# Mutational analysis of a nanobody designed against a stress-response A/B barrel protein

The target was a stress-response A/B barrel domain-containing protein from Alphaproteobacteria.

Target sequence: MAIEHIVLLEKKDDATDDQTQAALAGIKSLKEKIPGVLEVKISDNITDRAPYSHGAIITMQDRETLAGYGPHPAHQEVLQLLDPVAANLVVVDIEI

Starting nanobody, numbered sequentially along the chain: QVQLQESGGGLVQAGGSLRLSCAVSGSTFLIKAVGWYRQAPGKQREFVASIDKRGSTEYRDSVKGRFTISRDNAKNTVYLQMNSLKPEDTAVYYCNAVVMGFGIDGEDEDYWGQGTQVTVSS

This is the structural model for those sequences.
Amino acid sequence: MAIEHIVLLEKKDDATDDQTQAALAGIKSLKEKIPGVLEVKISDNITDRAPYSHGAIITMQDRETLAGYGPHPAHQEVLQLLDPVAANLVVVDIEI
Amino acid sequence: QVQLQESGGGLVQAGGSLRLSCAVSGSTFLIKAVGWYRQAPGKQREFVASIDKRGSTEYRDSVKGRFTISRDNAKNTVYLQMNSLKPEDTAVYYCNAVVMGFGIDGEDEDYWGQGTQVTVSS
């Protein structure tokens, strides 16, 4: 069963476009860097119902992929890129 | 990834007030809750108060009504206002942050500050 790792990003008021673009590129690169990551979809939030600037869906092959995702060096690099960008993250994992 | 620095401790007479501060830095977007614990000499560390991302608060029964936890997101600082202090409130007070884990079981991580001494004299 595949895992959909769902992320909503709320940006800091002072996050720059360059910082934001670097973080988004880092997230997109996870497909190529973390075994078992099958797809990375990330884009702008097109509505203003909530204070999230971006939504991401990261499709993972299985629960073992999810277990390895957090500690993986590529994911840790993304968290560092998010430091100047993210005010908040909401994360939900579902199995389909 | 998260650093915590307490301040505001000191010596105060019973009935007095103190305000503790916890400055939070690092990957603050991963923090689920910030709280205060205390440890008196010869005793185990005990929970005092916490505040989560949504602003929901929780207190140890013995401090409820006397202590108030609050947060200033602009300053990344959590406060503990301590009123009507008693000698039994004497302890080292520690700031704690619960930080989001990314494992399958969702195990969070605890981060701790160095502590600040509160001494309440009779």

All structures and binding effects were computational predictions, and nothing was measured experimentally.

## 1. I104Y

Binding with I104Y, a mutation in the nanobody's CDR3, was predicted to hold. Ile104 had packed against target Arg63 and Leu66, whereas the tyrosine lay against helical Ala67. Nanobody Lys53 also gained packing with target Asn88. One hydrophobic contact apparently substituted for another, and the starting design remained the parent.

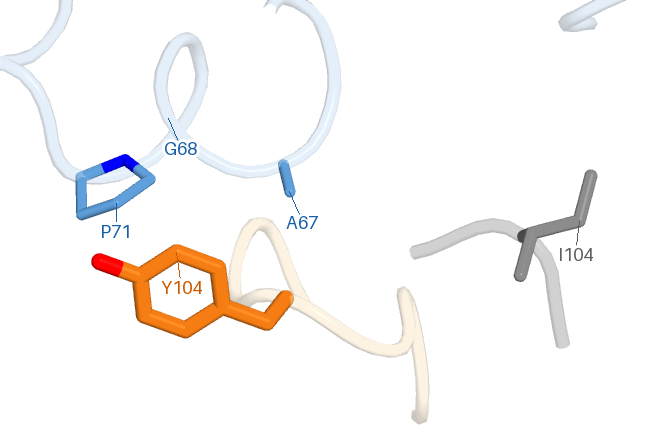
I104Y near target Ala67, Gly68 and Pro71, with the old binder overlaid on the new pose (old side chain gray, new orange, target residues blue). Each close-up shows one of several predicted models, with close polar atoms joined by dashes; the description keeps to bonds found in a majority of the models.

## 2. F102N

As far as binding the target went, F102N in CDR3 was predicted to be detrimental. Phe102 had rested on target His75 and Leu79, but asparagine reached only Gly70. A small polar amide probably could not replace the ring on this helical surface, even though nanobody Lys53 gained packing with target Asn88. The parent was retained.

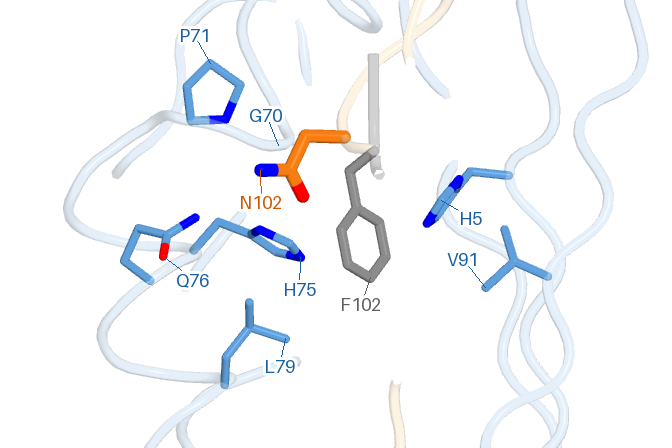
F102N with target Gly70, His75 and Leu79.

## 3. M100L

The nanobody's CDR3 was altered by M100L, and its predicted grip on the target stayed much as it was. Leucine packed against Val91, on a target strand, just as methionine had. Either nonpolar side chain seemed adequate for this contact, and Met100 was kept.

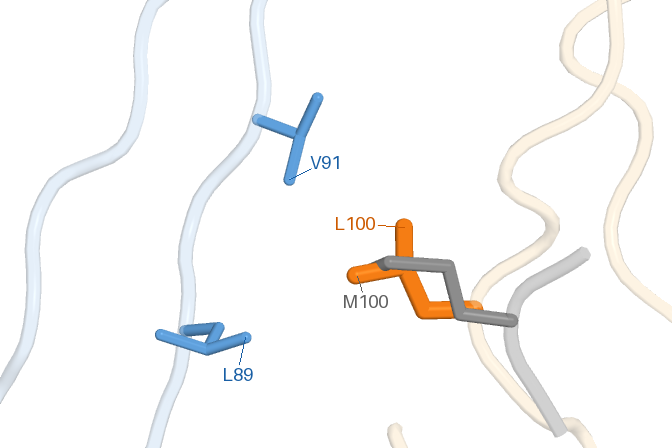
M100L with target Leu89 and Val91.

## 4. F102W

When F102W was modeled, the stability of the complex was essentially unaffected. Tryptophan preserved the phenylalanine's contacts with target His75 and Leu79 and extended to His5, Gly70 and Val91. The site evidently had room for a larger ring, although the broader contact brought no clear gain. The parent was unchanged.

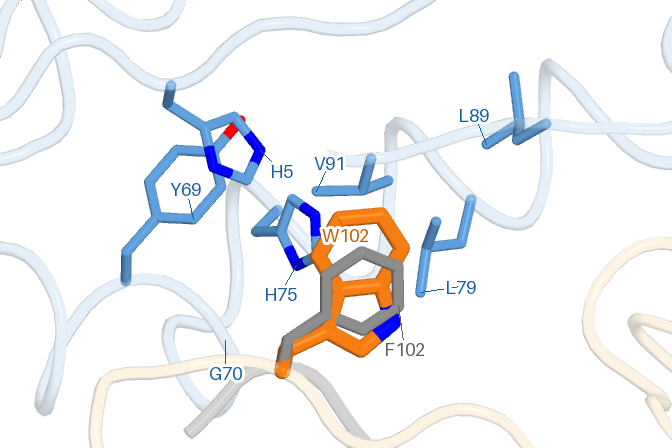
F102W with target His5, Gly70, His75, Leu79 and Val91.

## 5. F29Y, F102D and I104M

Predicted binding with F29Y, F102D and I104M worsened greatly. In the parent, Phe29 of CDR1 lay against target Leu79, Leu82, Asp83, Ala86 and Leu89, a largely nonpolar patch between helix and strand. The variant could not be placed reliably, so its contacts were unknown. A hydroxyl at position 29 or a charge replacing Phe102 might each have been costly to bury, but the effects were inseparable. The design was discarded.

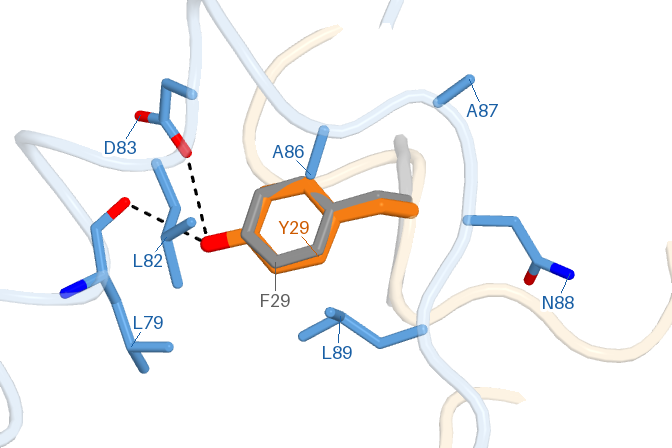
F29Y with target Leu79, Leu82, Asp83, Ala86 and Leu89.

## 6. S27K

For target binding, S27K in CDR1 was computed to be neutral. Ser27 had formed a hydrogen bond with target Asp83. Lysine instead lay along Leu79 and Gln80 of the same helix, forming no salt bridge despite its charge. The new packing may have offset the lost bond, and the parent was kept.

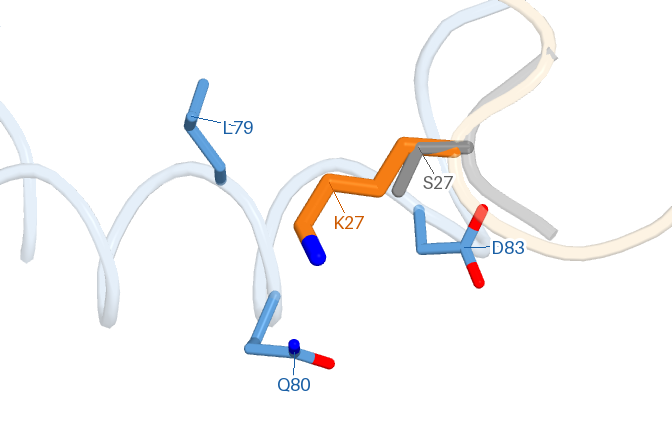
S27K with target Leu79, Gln80 and Asp83.

## 7. F29W, F102D and I104M

The nanobody was altered by F29W, F102D and I104M, which loosened its predicted grip. No dependable pose emerged to show what replaced the parent's packing at these positions. The design differed from the fifth only at position 29 and suffered less, hinting that tryptophan was better tolerated there than tyrosine. It was not carried forward.

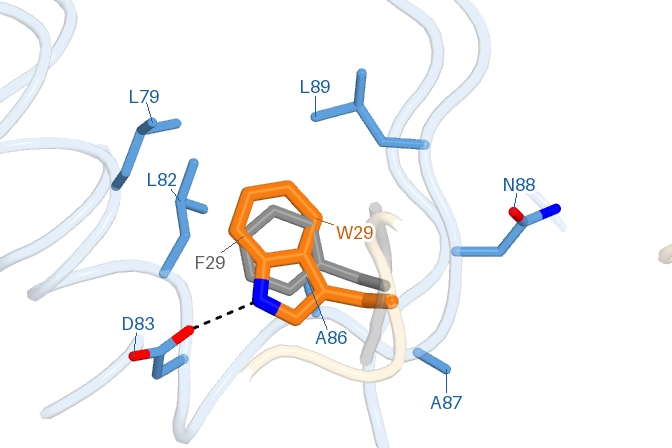
F29W with target Leu79, Leu82, Asp83, Ala86 and Leu89.

## 8. S27T, F29Y and L30F

When S27T, F29Y and L30F were modeled together in CDR1, the complex was severely destabilized. In the parent, Leu30 only grazed target Leu79 and Leu89, beside the well-packed Phe29. The variant's pose was too uncertain to interpret. Both designs containing Tyr29 had now fared very poorly, but neither isolated that mutation. The parent stood.

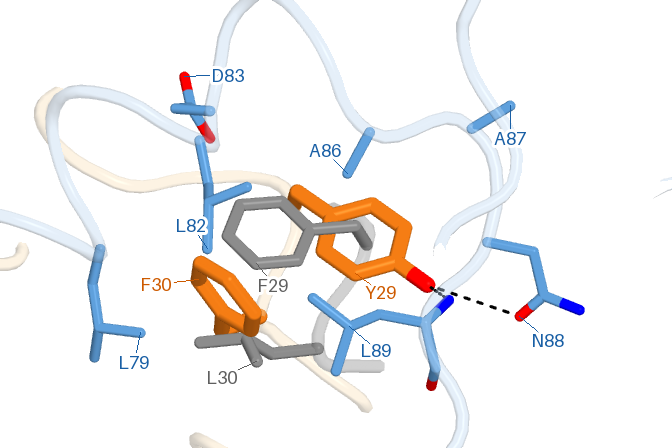
F29Y and L30F with target Leu79, Leu82, Asp83 and Leu89.

## 9. S27R

Binding with S27R was predicted to improve. Arginine replaced the serine's hydrogen bond to target Asp83 with a salt bridge and also packed on Leu79. Since lysine had brought no gain, positive charge alone seemed insufficient. The reach and broad guanidinium group of arginine probably let it engage the carboxylate while lying against the helix. This design became the parent.

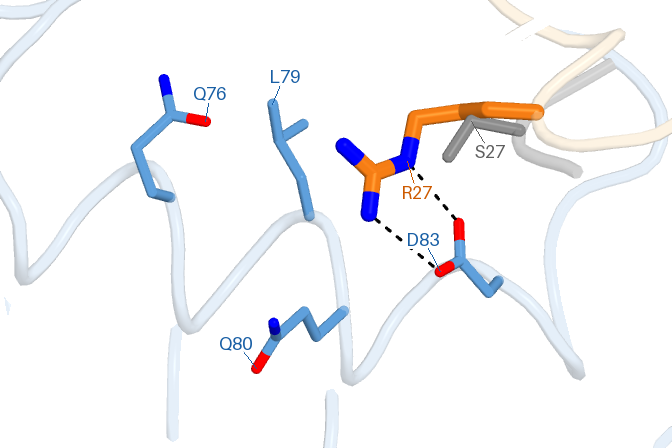
S27R with target Gln76, Leu79, Gln80 and Asp83.

## 10. F102M, G103S and I104L

In terms of predicted binding, the CDR3 combination F102M, G103S and I104L was detrimental. Met102 contacted target Gly70 instead of His75 and Leu79. Ser103 lacked even the glycine's faint contact with target Leu66, while Leu104 matched the parent's packing on Arg63, Leu66 and Ala67. Loss of the ring was a plausible cause, echoing F102N, although replacing glycine could also have constrained the loop. The parent was retained.

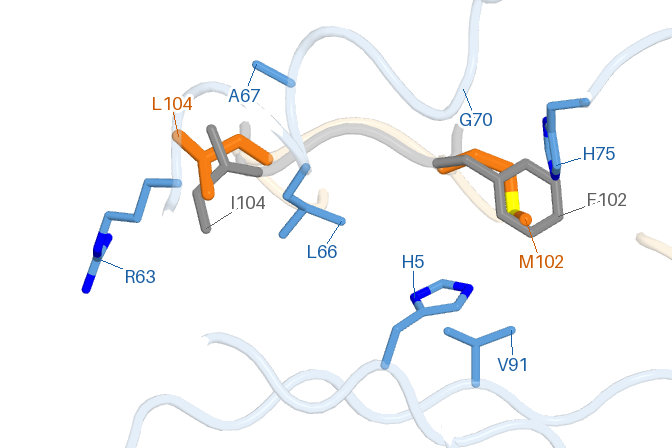
F102M and I104L with target Arg63, Leu66, Ala67, Gly70 and His75.

## 11. L30I

The nanobody was altered by L30I, and its predicted grip was sharply loosened. No reliable pose was obtained. The marginal contacts of Leu30 with target Leu79 and Leu89 did not explain so large an effect. Branching closer to the backbone may have disturbed the shape of CDR1, and leucine was kept.

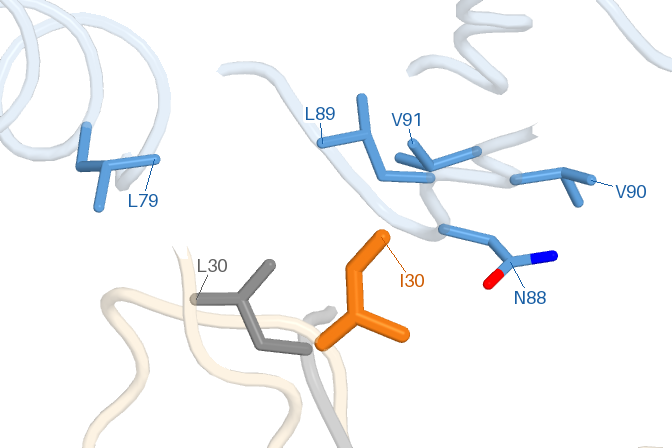
L30I near target Leu79, Leu89 and Val91, with the variant overlaid on the parent's pose.

## 12. L30F

When L30F was modeled alone, the complex was destabilized. Phenylalanine packed more fully than leucine against target Leu79 and Leu89, but nanobody Phe102 lost Leu79 and gained Gly70. The added bulk may therefore have displaced a more valuable CDR3 contact. The mutation was not adopted.

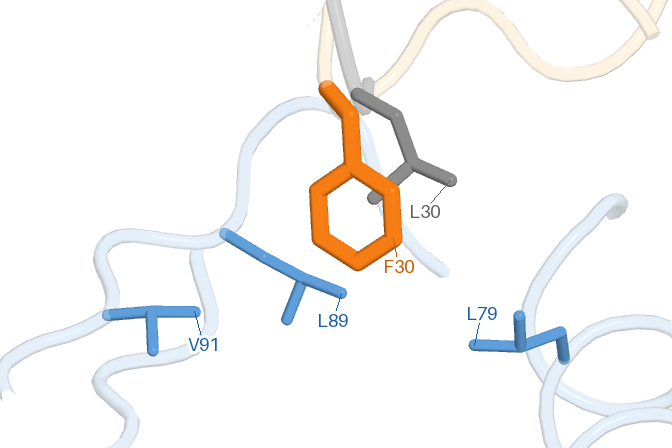
L30F with target Leu79, Leu89 and Val91.

## 13. L30G

Predicted binding with L30G worsened greatly. Glycine made no persistent contact with the target, and added packing between nanobody Arg27 and target Asp83 did not compensate. Taken with the isoleucine and phenylalanine variants, this suggested that the particular shape of leucine supported the arrangement of the binding loops. The parent again kept Leu30.

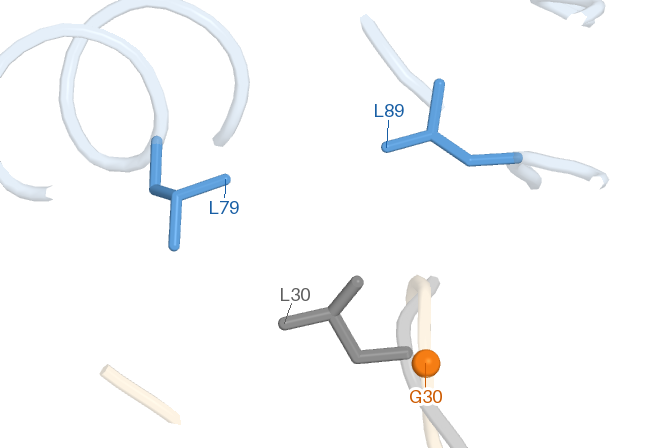
L30G with target Leu79 and Leu89.

## 14. R27S, M100L and D105S

As far as binding went, R27S with M100L and D105S was predicted to be detrimental. Ser27 returned to a hydrogen bond with target Asp83, giving up the salt bridge and the packing on Leu79, and nanobody Phe29 lost contact with target Asn88. Leu100 still met target Val91, while neither residue at CDR3 position 105 steadily touched the target. The earlier single mutations made the loss of arginine the likeliest cause. The parent was unchanged.

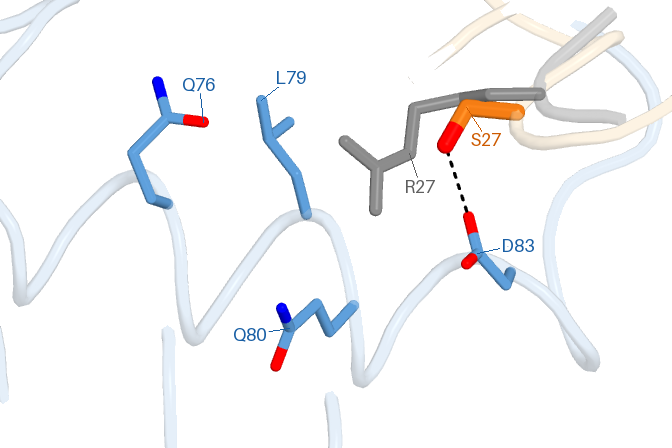
R27S with target Gln76, Leu79, Gln80 and Asp83.

## 15. F29W, F102W and D105N

The nanobody was altered by F29W, F102W and D105N, which tightened its predicted grip. Trp29 covered much the same patch as phenylalanine, losing target Asn88 but adding a hydrogen bond to Asp83, a bond for which its indole NH is well suited. Trp102 kept target His75 and Leu79 and added His5, Gly70, Leu89 and Val91. Asn105 made no lasting contact, though it removed a negative charge from a binder facing an acidic target.

F102W alone had been neutral in an earlier parent, and no single mutation could be credited here. All three were carried into the new parent.

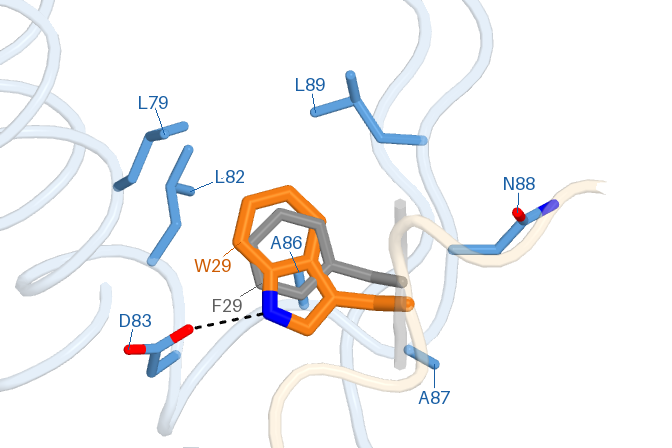
F29W with target Leu79, Leu82, Asp83, Ala86, Ala87 and Leu89.

## 16. I104R

When I104R was modeled, the complex was stabilized. Ile104 had packed on target Arg63 and Leu66, whereas arginine formed a salt bridge with Glu64 and lay against Ala67. Nanobody Met100 also gained contact with target Leu89. Tyrosine had reached Ala67 without benefit, so the charge pairing was the more likely source of the gain. This design became the parent.

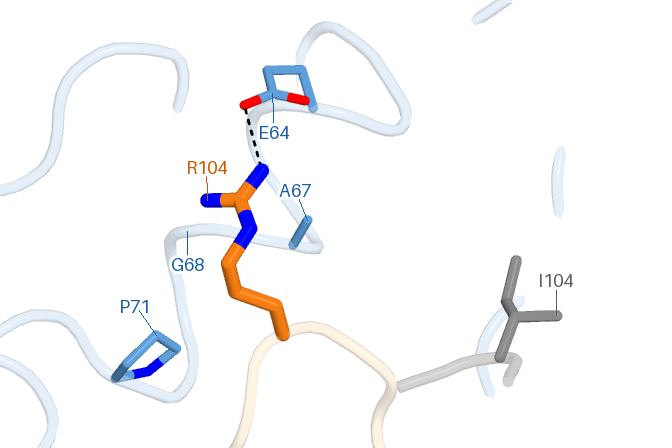
I104R near target Glu64, Ala67, Gly68 and Pro71, with the old binder overlaid on the new pose.

## 17. W29L

Binding with W29L was predicted to worsen greatly. Leucine retained target Leu82, Ala86 and Leu89 but lost Leu79, Ala87 and all contact with Asp83, including the hydrogen bond. Nanobody Trp102 exchanged target Leu89 for Tyr69, and Arg27 gained a hydrogen bond to target Gln76. Leucine was probably too small to span the patch, and Trp29 was kept.

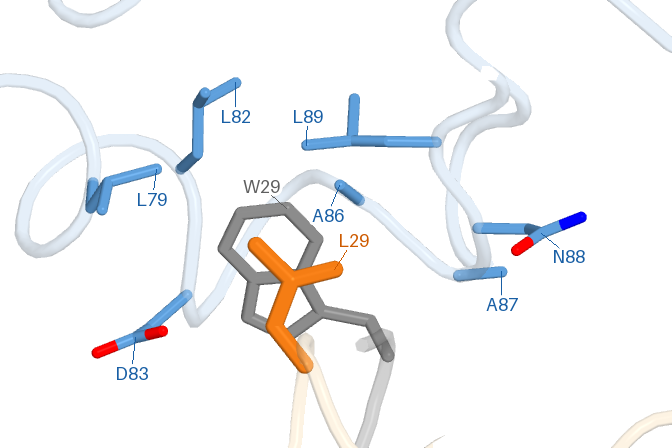
W29L with target Leu79, Leu82, Asp83, Ala86, Ala87 and Leu89.

## The final design and the preferences of the target

Design 16 was the best overall, combining S27R, F29W, F102W, I104R and D105N. Its interface was modeled with confidence, and its predicted binding was far better than that of the starting nanobody.

Final sequence: QVQLQESGGGLVQAGGSLRLSCAVSGRTWLIKAVGWYRQAPGKQREFVASIDKRGSTEYRDSVKGRFTISRDNAKNTVYLQMNSLKPEDTAVYYCNAVVMGWGRNGEDEDYWGQGTQVTVSS

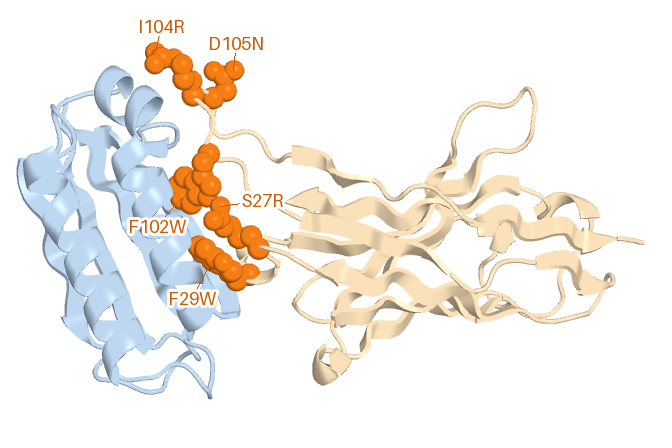
The final complex, with the target pale blue, the nanobody pale orange and side chains differing from the start as orange spheres.

The predictions favored an aromatic core flanked by salt bridges. At nanobody position 29, they favored a large ring over target Leu79, Leu82, Ala86 and Leu89, with tryptophan also able to hydrogen-bond to Asp83. Position 102 suited phenylalanine or tryptophan against target His75 and Leu79, and position 100 accepted methionine or leucine against target Val91. Arginine was preferred at position 27, pairing with target Asp83, and at position 104, pairing with target Glu64. Lysine at 27 and tyrosine at 104 offered no advantage.

The predictions disfavored leucine at position 29, asparagine at 102 and every tested replacement of Leu30, despite its slight contact with the target. Tyrosine at 29 and aspartate or methionine at 102 also appeared unfavorable, although they were examined only alongside other mutations.